# Reading a Binding Site: An Antibody Fv Against Ribosomal Protein bS16

The target is bS16, a protein of the small ribosomal subunit, here from the Parcubacteria group; the sequence may be only one domain of it. The binder is an antibody Fv, made of a VH and a VL chain. Everything below, structures and binding effects alike, is computed, and nothing has been measured in a laboratory.

The site combines strands, a helix and nearby loops. It mixes greasy and aromatic patches with acidic and basic side chains.

Target sequence: MLKIRFQRVGRKNQPHFRLVLTESTSSAKKKAKEILGFYDPVKKTSNVDPDRVKYWIDRGAQPSSTAHNFLVTKKVIEAKKIPVHKKAKPKEQVSTHNPQAAQPATPSPTA

Starting design: VH: QVQLQQSRAELARPGASVKMSCKASGYDFTYSYMQWVKQRPGQALEWIGYISTHSGTTKNNQKFKDKATLTADKSSSTAYMQLSSLTSDDSAVYYCARNHFILDYWGQGTTLTVSS VL: DIVLTQSPAILSVTPGDSVSLSCRASQSVLFVLHWYQQRSHESPRLLITYATELQSGIPSRFSGNGSGTDFTLNINSVETEDFGMYFCQQSFSYPYTFGGGTKLEIK

Computed backbone of the complex, before any changes:
Amino acid sequence: MLKIRFQRVGRKNQPHFRLVLTESTSSAKKKAKEILGFYDPVKKTSNVDPDRVKYWIDRGAQPSSTAHNFLVTKKVIEAKKIPVHKKAKPKEQVSTHNPQAAQPATPSPTA
Amino acid sequence: QVQLQQSRAELARPGASVKMSCKASGYDFTYSYMQWVKQRPGQALEWIGYISTHSGTTKNNQKFKDKATLTADKSSSTAYMQLSSLTSDDSAVYYCARNHFILDYWGQGTTLTVSS
Amino acid sequence: DIVLTQSPAILSVTPGDSVSLSCRASQSVLFVLHWYQQRSHESPRLLITYATELQSGIPSRFSGNGSGTDFTLNINSVETEDFGMYFCQQSFSYPYTFGGGTKLEIK
């Protein structure tokens, strides 16, 4: 199963993120099948490849909640954001908004 | 295997226009980007811009905004760049290259000579 | 525009030497910096992506490191086929830009 998610990269004090296509299998290797974009959370700057994102979504890749909302914000996809501000659970979105949420990367992507 | 075949060398007069081609094979042309890069002798490479071969959307270096027009034809798997109002500064080798963030496959280059 | 400054401009070496080529960005490009080789009369060839990832088919004597503003391409034990121009390129922000190049030449 293919997923689109953020992957933390960079130094301990200077985190930045890659938007990546990965398999859902667990691995310590962190090799992505494809790099779809990048995000600097300090400067709030990003670049994304909208056509490759749409290509993979059309072929069944599943964005994480954080990736989905990011792609909606950047107008790469037309969809509703996944709700993060419900009356009862405002903090659930922290894990979905956390660019560092995904630590595992898939070890064996095939083309 | 991925191949990008560019059109032949061009000789042009100042003020004219030329249109170069880049024919792609060996991959799905319609979900990709084609980028264009200028190289004058002894000088750095300059990014001209790209075209999405899926949507036709372009992104141009502002330096080339009124100089270069990028188009693509899905049915022939061919990208095009038109250079207008030519001057001697436009004399260079022009490359097409595949992909959005990296340039993983390059054409062989098209040499443009602009002389009076 | 993000300016990429490469140094040295010319590097004269003997085959078998190990060398390091520098690329410095005028502002952070994170990890989004790539290295290309251009031999005389050839198109550029992708060597390293995203600062450190060796492109398939490139000899392991090539390696890259760095992030942010300071990047290095290393060539361990230069071969005769390695002489030519080397360019860094960023695709972090528009316009995409290239460094001025380092010419690797035989001493």

Residues are numbered sequentially along each chain as shown, not by an antibody numbering scheme. On the target, strand residues Ile35, Leu36 and Phe38 offer hydrophobic surface. Asp49 and Asp51 supply negative charge, the latter at the helix, which also presents Arg52, Tyr55 and Trp56. Arg18 and His16 lie on another strand.

## CDR-H2 and the target helix

In the starting design, VH His54 in CDR-H2 rests against target Asp51. Label the VH His54 to Tyr mutant as a predicted gain, loss or neutral for binding.

Neutral. Tyr54 still rests against Asp51, so one ring seems to stand in for the other. The best design so far remains the starting one.

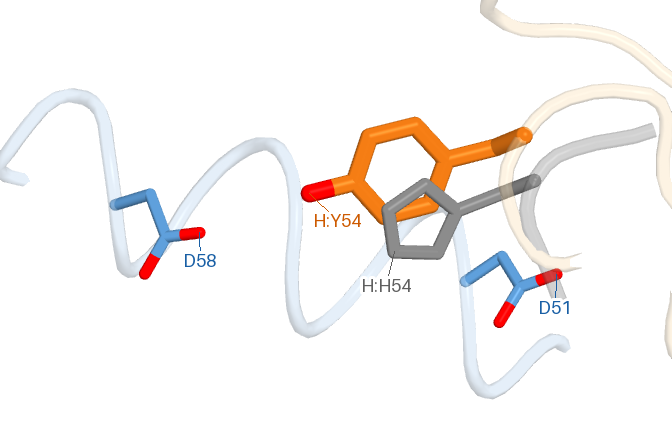
Close-up of VH His54 to Tyr with target Asp51 and Asp58; the old side chain is gray, the new one orange and the target blue. The close-ups each come from a single predicted structure, whose polar contacts are dashed; the description keeps to bonds found in a majority of the models.

VH Ser55, also in CDR-H2, makes only slight contact with target Asp51. Does VH Ser55 to Lys leave the predicted affinity intact?

Yes, it is intact. Lys55 ends up near target Lys54, and two positive charges should repel. Any such cost seems too small to register in the prediction. The mutation is not carried forward.

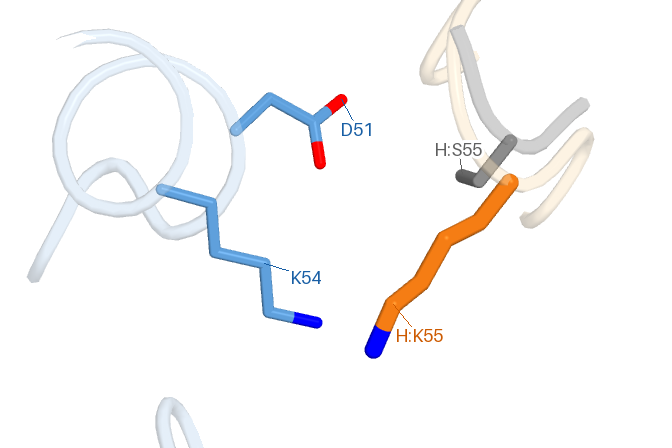
Close-up of VH Ser55 to Lys with target Asp51 and Lys54.

The next mutant has two mutations. VH Ser52 to Val replaces a CDR-H2 residue that hydrogen-bonds to target Asp51, and VL Leu30 to Asn replaces a CDR-L1 residue that packs against target His16 and Asp40. Up, down or flat: how is binding predicted to change?

Down, by a wide margin. The model places neither new side chain reliably. Valine's side chain cannot form the hydrogen bond that serine made, which may contribute, but the two mutations cannot be separated here. The starting design stays in place.

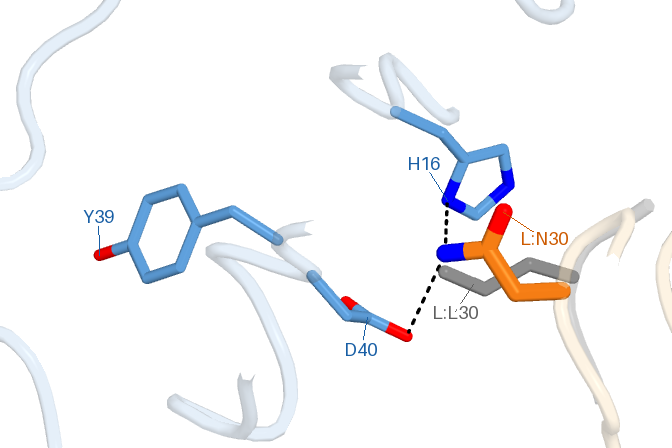
Close-up of VL Leu30 to Asn with target His16, Tyr39 and Asp40.

## The VL loops over the strands

Two VL mutations come together: Leu30 to Val in CDR-L1, where leucine packs against target His16 and Asp40, and Phe92 to Ile in CDR-L3, where phenylalanine packs against target Phe38. Label this mutant as a predicted gain, loss or neutral.

Loss. Both new residues keep the same listed partners, so the contacts alone do not explain the drop. One possibility is that the smaller side chains fill the surface less well. Neither mutation can be blamed individually, and neither is kept.

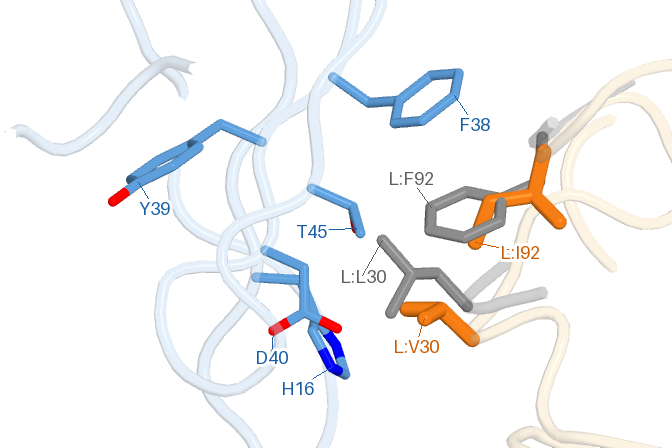
Close-up of VL Leu30 to Val and Phe92 to Ile with target His16, Phe38, Tyr39, Asp40 and Thr45.

Now VL Leu30 to Asn returns, paired with VL Tyr96 to Pro. Leu30 packs against target His16 and Asp40, while Tyr96, in CDR-L3, hydrogen-bonds to target Asn47. Does the pair leave the predicted affinity intact?

No, it drops. Neither replacement has a trustworthy placement. Proline's side chain cannot hydrogen-bond, and asparagine is less greasy than leucine; either change could matter. The best design so far is unchanged.

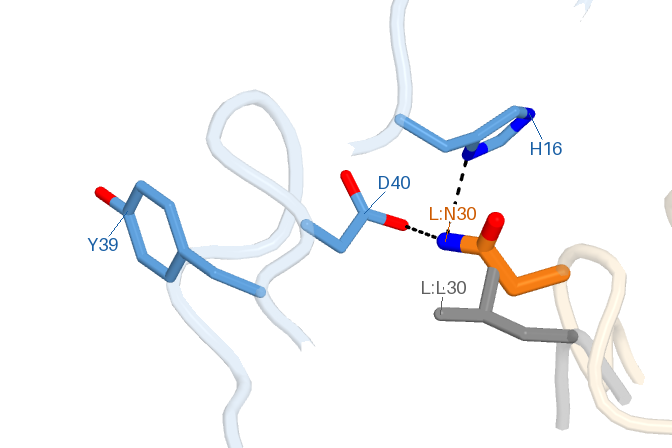
Close-up of VL Leu30 to Asn with target His16, Tyr39 and Asp40.

## CDR-H1 and the edges of the VL

This mutant combines VH Tyr31 to Phe with VL Thr52 to Asn. Tyr31, in CDR-H1, packs against target Tyr55; Thr52, in CDR-L2, has no lasting contact with the target. Up, down or flat: what is the predicted effect?

Flat. Phe31 still packs against Tyr55, and its backbone now hydrogen-bonds to target Arg52. Asn52 remains without a stable partner, while the backbone of VL Ser91 gains a hydrogen bond to target Asn47. The likely reason is that the aromatic ring, which both tyrosine and phenylalanine have, does most of the work at VH 31. The pair is not carried forward.

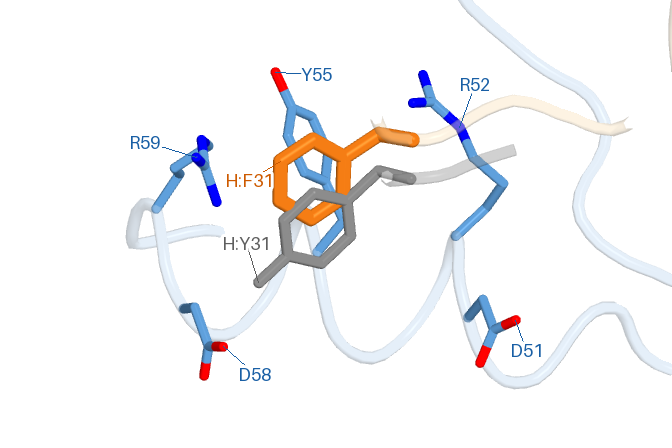
Close-up of VH Tyr31 to Phe with target Asp51, Arg52, Tyr55, Asp58 and Arg59.

VL Tyr96 is now changed alone, to His. The tyrosine hydrogen-bonds to target Asn47. Label the mutant as a predicted gain, loss or neutral.

Neutral. His96 keeps no stable contact with the target, yet VH Tyr33 picks up a hydrogen bond to target Asp51. That new polar contact may offset the lost one. The starting design is still the one to beat.

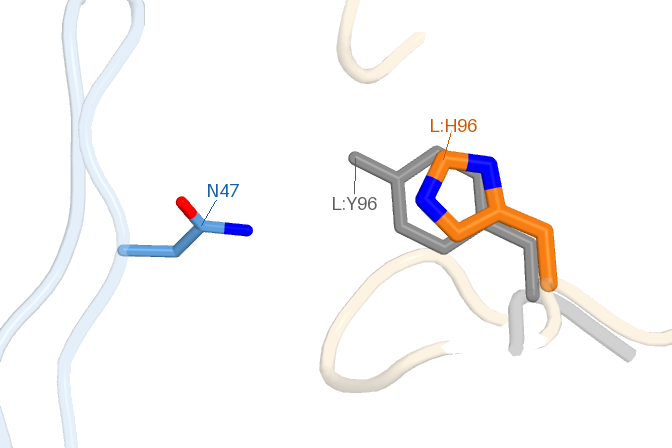
Close-up of VL Tyr96 to His with target Asn47.

## CDR-H3 and the hydrophobic strand

VH Phe101 to Tyr is paired with VL Phe92 to Gln. Phe101, in CDR-H3, packs across target Leu36, Gly37, Phe38, Asn47, Val48 and Asp49; Phe92 packs against target Phe38. Does the pair leave the predicted affinity intact?

No, it falls heavily. Neither new side chain has a dependable position in the model. Both mutations add polarity where a purely hydrophobic ring met the target, a plausible cause, though the mutant cannot say which matters more. Both are dropped.

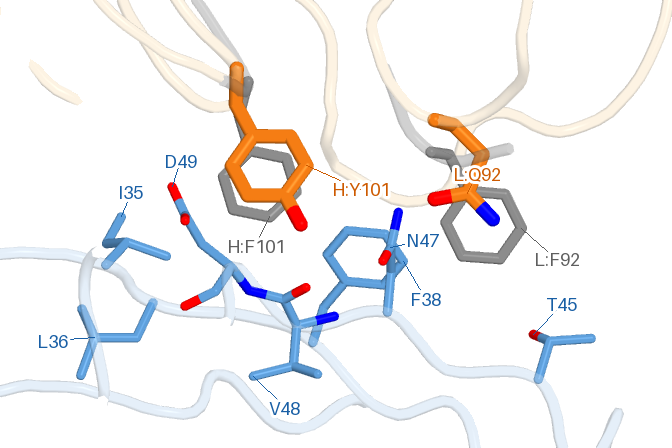
Close-up of VH Phe101 to Tyr and VL Phe92 to Gln with target Ile35, Leu36, Phe38, Thr45, Asn47, Val48 and Asp49.

VH Tyr31 to Phe reappears, now with VH His100 to Pro. Tyr31 packs against target Tyr55, and His100, in CDR-H3, packs against target Asp49. Up, down or flat: where does predicted binding go?

Down. Phe31 behaves as before, packing on Tyr55 with a backbone hydrogen bond to Arg52, but Pro100 has little contact with Asp49. The whole pose moves: VH His54 leaves Asp51, VH Phe101 leaves Gly37, and VL Tyr94 loses its hydrogen bond to Asn47. In return, VH Ser55 hydrogen-bonds to Asp51 and VL Tyr50 packs against Phe38. Because Tyr31 to Phe was neutral in its earlier pairing, proline is the likelier culprit, though this is not isolated. The best design so far stands.

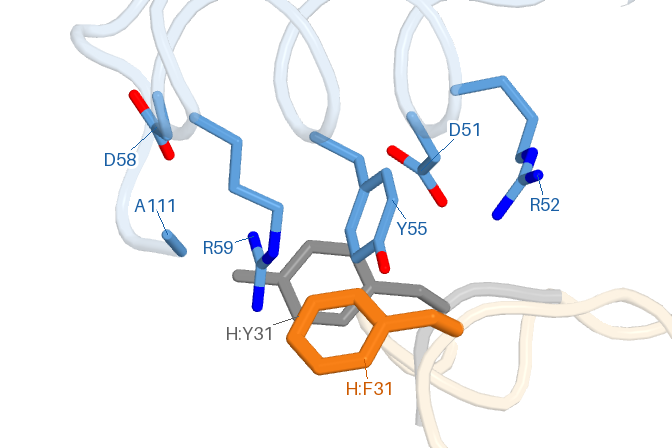
Close-up of VH Tyr31 to Phe with target Asp51, Arg52, Tyr55, Asp58, Arg59 and Ala111.

## Single changes along the VL

VL Tyr94, in CDR-L3, both packs against target Asn47 and hydrogen-bonds to it. Label VL Tyr94 to His as a predicted gain, loss or neutral.

Neutral. His94 holds no lasting contact, while VH Tyr33 now packs against target Pro50. The Asn47 contacts seem to be worth little here, or to be compensated elsewhere. The mutation is not adopted.

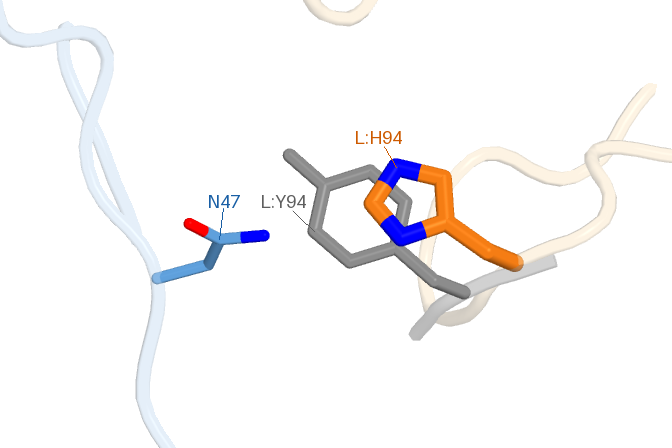
Close-up of VL Tyr94 to His with target Asn47.

VL Phe92 packs against target Phe38. Does changing it alone to Ser leave the predicted affinity intact?

Yes, it is intact. Ser92 only grazes Phe38. Losing a whole aromatic ring might be expected to hurt, and the contacts do not show why it doesn't. The starting design remains the reference.

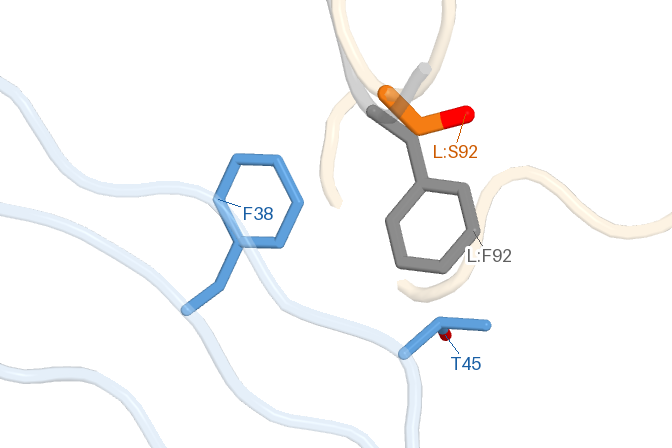
Close-up of VL Phe92 to Ser with target Phe38 and Thr45.

VL Phe31, in CDR-L1, packs against target Val9, His16, Arg18 and Phe38. Up, down or flat: how does VL Phe31 to Tyr affect predicted binding?

Flat. Tyr31 packs against Gly10 and His16 instead. The aromatic ring is retained, which may be why a changed set of neighbors costs nothing visible. This mutation is not kept either.

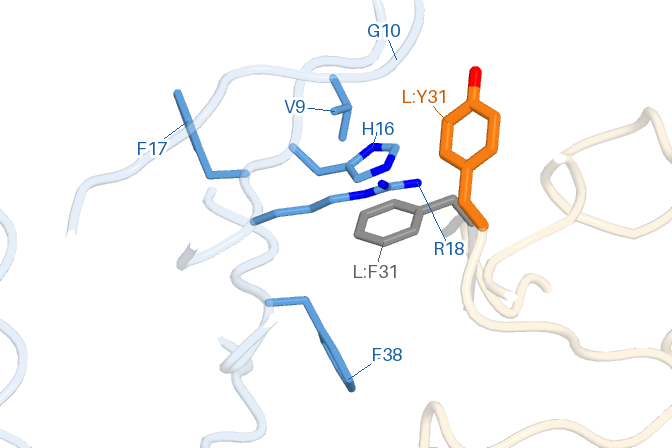
Close-up of VL Phe31 to Tyr with target Val9, Gly10, His16, Phe17, Arg18 and Phe38.

## CDR-H3 and CDR-H2 at the strand and helix

VH Phe101, packed across target Leu36, Gly37, Phe38, Asn47, Val48 and Asp49, is now changed alone, to Trp. Label the mutant as a predicted gain, loss or neutral.

Gain. Trp101 packs against Ile35, Leu36, Gly37, Phe38, Asn47 and Asp49, and its side chain hydrogen-bonds to the backbone of Ile35. VH Ser55 and His100 gain hydrogen bonds to Asp51 and Asp49, and VL Tyr50 packs on Phe38. Against that, VH Tyr33 and His54 stop packing on Asp51, and VL Tyr94 loses its hydrogen bond to Asn47. Tryptophan probably helps by pairing a larger aromatic surface with a polar group that phenylalanine lacks. It is carried forward in the new best design so far.

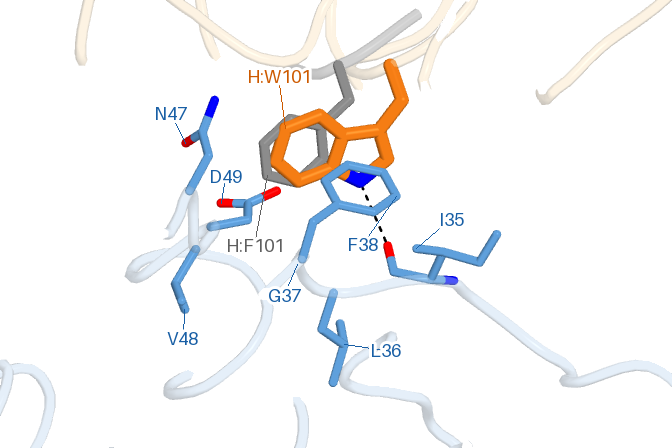
Close-up of VH Phe101 to Trp with target Ile35, Leu36, Gly37, Phe38, Asn47, Val48 and Asp49.

With Trp101 in place, two VH mutations come together: Tyr50 to Arg and His100 to Leu. Tyr50, in CDR-H2, has no stable target contact; His100 packs against target Asp49 and hydrogen-bonds to it. Does the pair leave the predicted affinity intact?

No, it increases. Arg50 forms a salt bridge with Asp49, while Leu100 keeps the packing but not the hydrogen bond. The pose moves, so that VH His54 packs on and hydrogen-bonds to Asp51, and Trp101 leaves Gly37. Opposite charges at Arg50 and Asp49 are the likeliest reason, but the pair is untested separately. Both mutations join Trp101 in the best design so far.

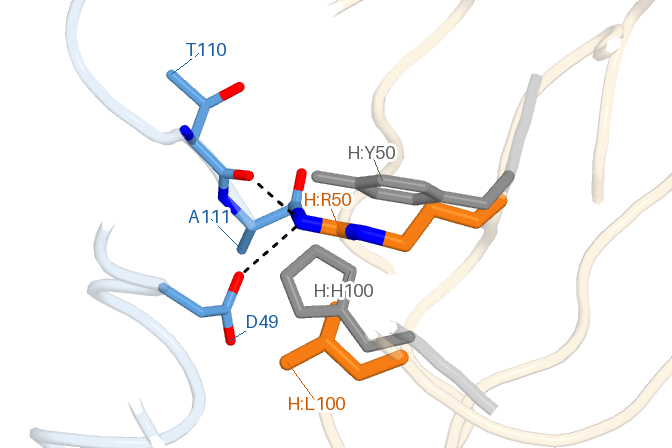
Close-up of VH His100 to Leu and Tyr50 to Arg with target Asp49, Thr110 and Ala111.

VH Ser52, hydrogen-bonded to target Asp51, is changed to Glu. Up, down or flat: what is predicted?

Down, and far down. Glu52 finds no lasting contact, the pose shifts, and VH His54 and Ser55 both lose their contacts with Asp51. A negative side chain facing a negative aspartate should be repelled. Ser52 is retained.

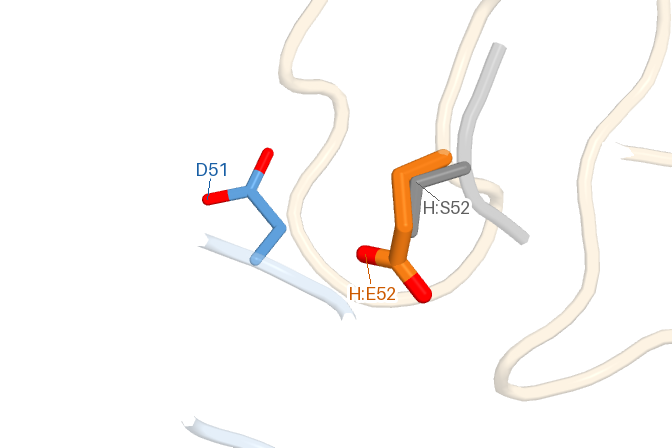
Close-up of VH Ser52 to Glu with target Asp51.

The same serine, with the same hydrogen bond to Asp51, is now changed to Asn. Label this mutant as a predicted gain, loss or neutral.

Gain. Asn52 hydrogen-bonds to Asp51, and after a shift in pose VH Thr57 does too. Meanwhile VH His54 gives up its contacts with Asp51, and VH Tyr33 no longer packs on Arg52. Asparagine is polar yet uncharged, so it can hold the hydrogen bond without glutamate's repulsion; why it surpasses serine is less clear. Asn52 is carried forward.

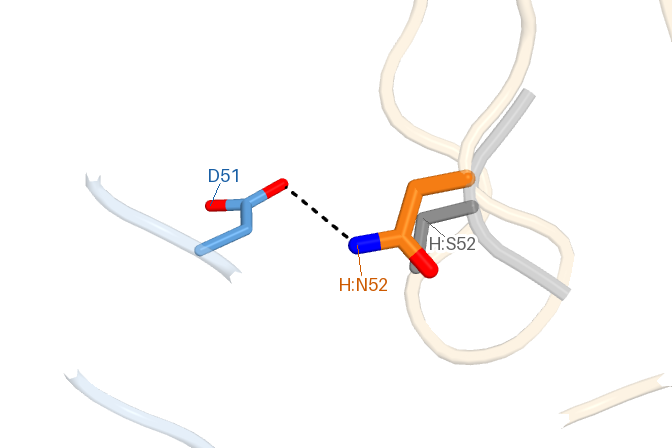
Close-up of VH Ser52 to Asn with target Asp51.

## The finished interface

The overall best design carries four VH mutations: Tyr50 to Arg, Ser52 to Asn, His100 to Leu and Phe101 to Trp. It is predicted to bind far better than the starting design.

Final design: VH: QVQLQQSRAELARPGASVKMSCKASGYDFTYSYMQWVKQRPGQALEWIGRINTHSGTTKNNQKFKDKATLTADKSSSTAYMQLSSLTSDDSAVYYCARNLWILDYWGQGTTLTVSS VL: DIVLTQSPAILSVTPGDSVSLSCRASQSVLFVLHWYQQRSHESPRLLITYATELQSGIPSRFSGNGSGTDFTLNINSVETEDFGMYFCQQSFSYPYTFGGGTKLEIK

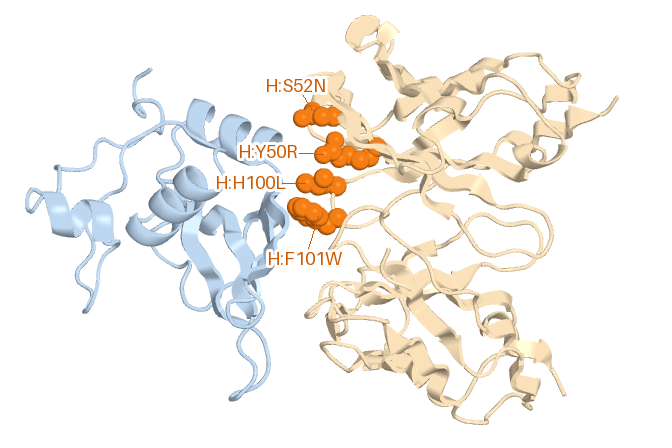
The whole final complex, with the target pale blue, the binder pale orange and the side chains that differ from the start as orange spheres.

## What this target wants from a binder

The predictions favor a VH-centered interface. At VH 101, a large aromatic side chain suits the surface around Ile35, Leu36 and Phe38, and tryptophan does best. Tyrosine there came with a large loss, but alongside a second mutation.

Facing the acidic residues, VH 50 favors a positive side chain for Asp49, with the caution that arginine arrived together with Leu100. VH 52 wants a small, uncharged polar residue that can hydrogen-bond to Asp51: asparagine beats serine, and glutamate is best avoided. Valine also appeared in a losing pair. At VH 100, leucine is compatible with a gain, whereas proline is a risk.

The VL mostly asks to be left alone. Single mutations at VL 31, 92, 94 and 96 were neutral, though all were tried before the VH changes. Every pair that altered VL Leu30 lost, so keeping that leucine is prudent, even though its own contribution was never isolated.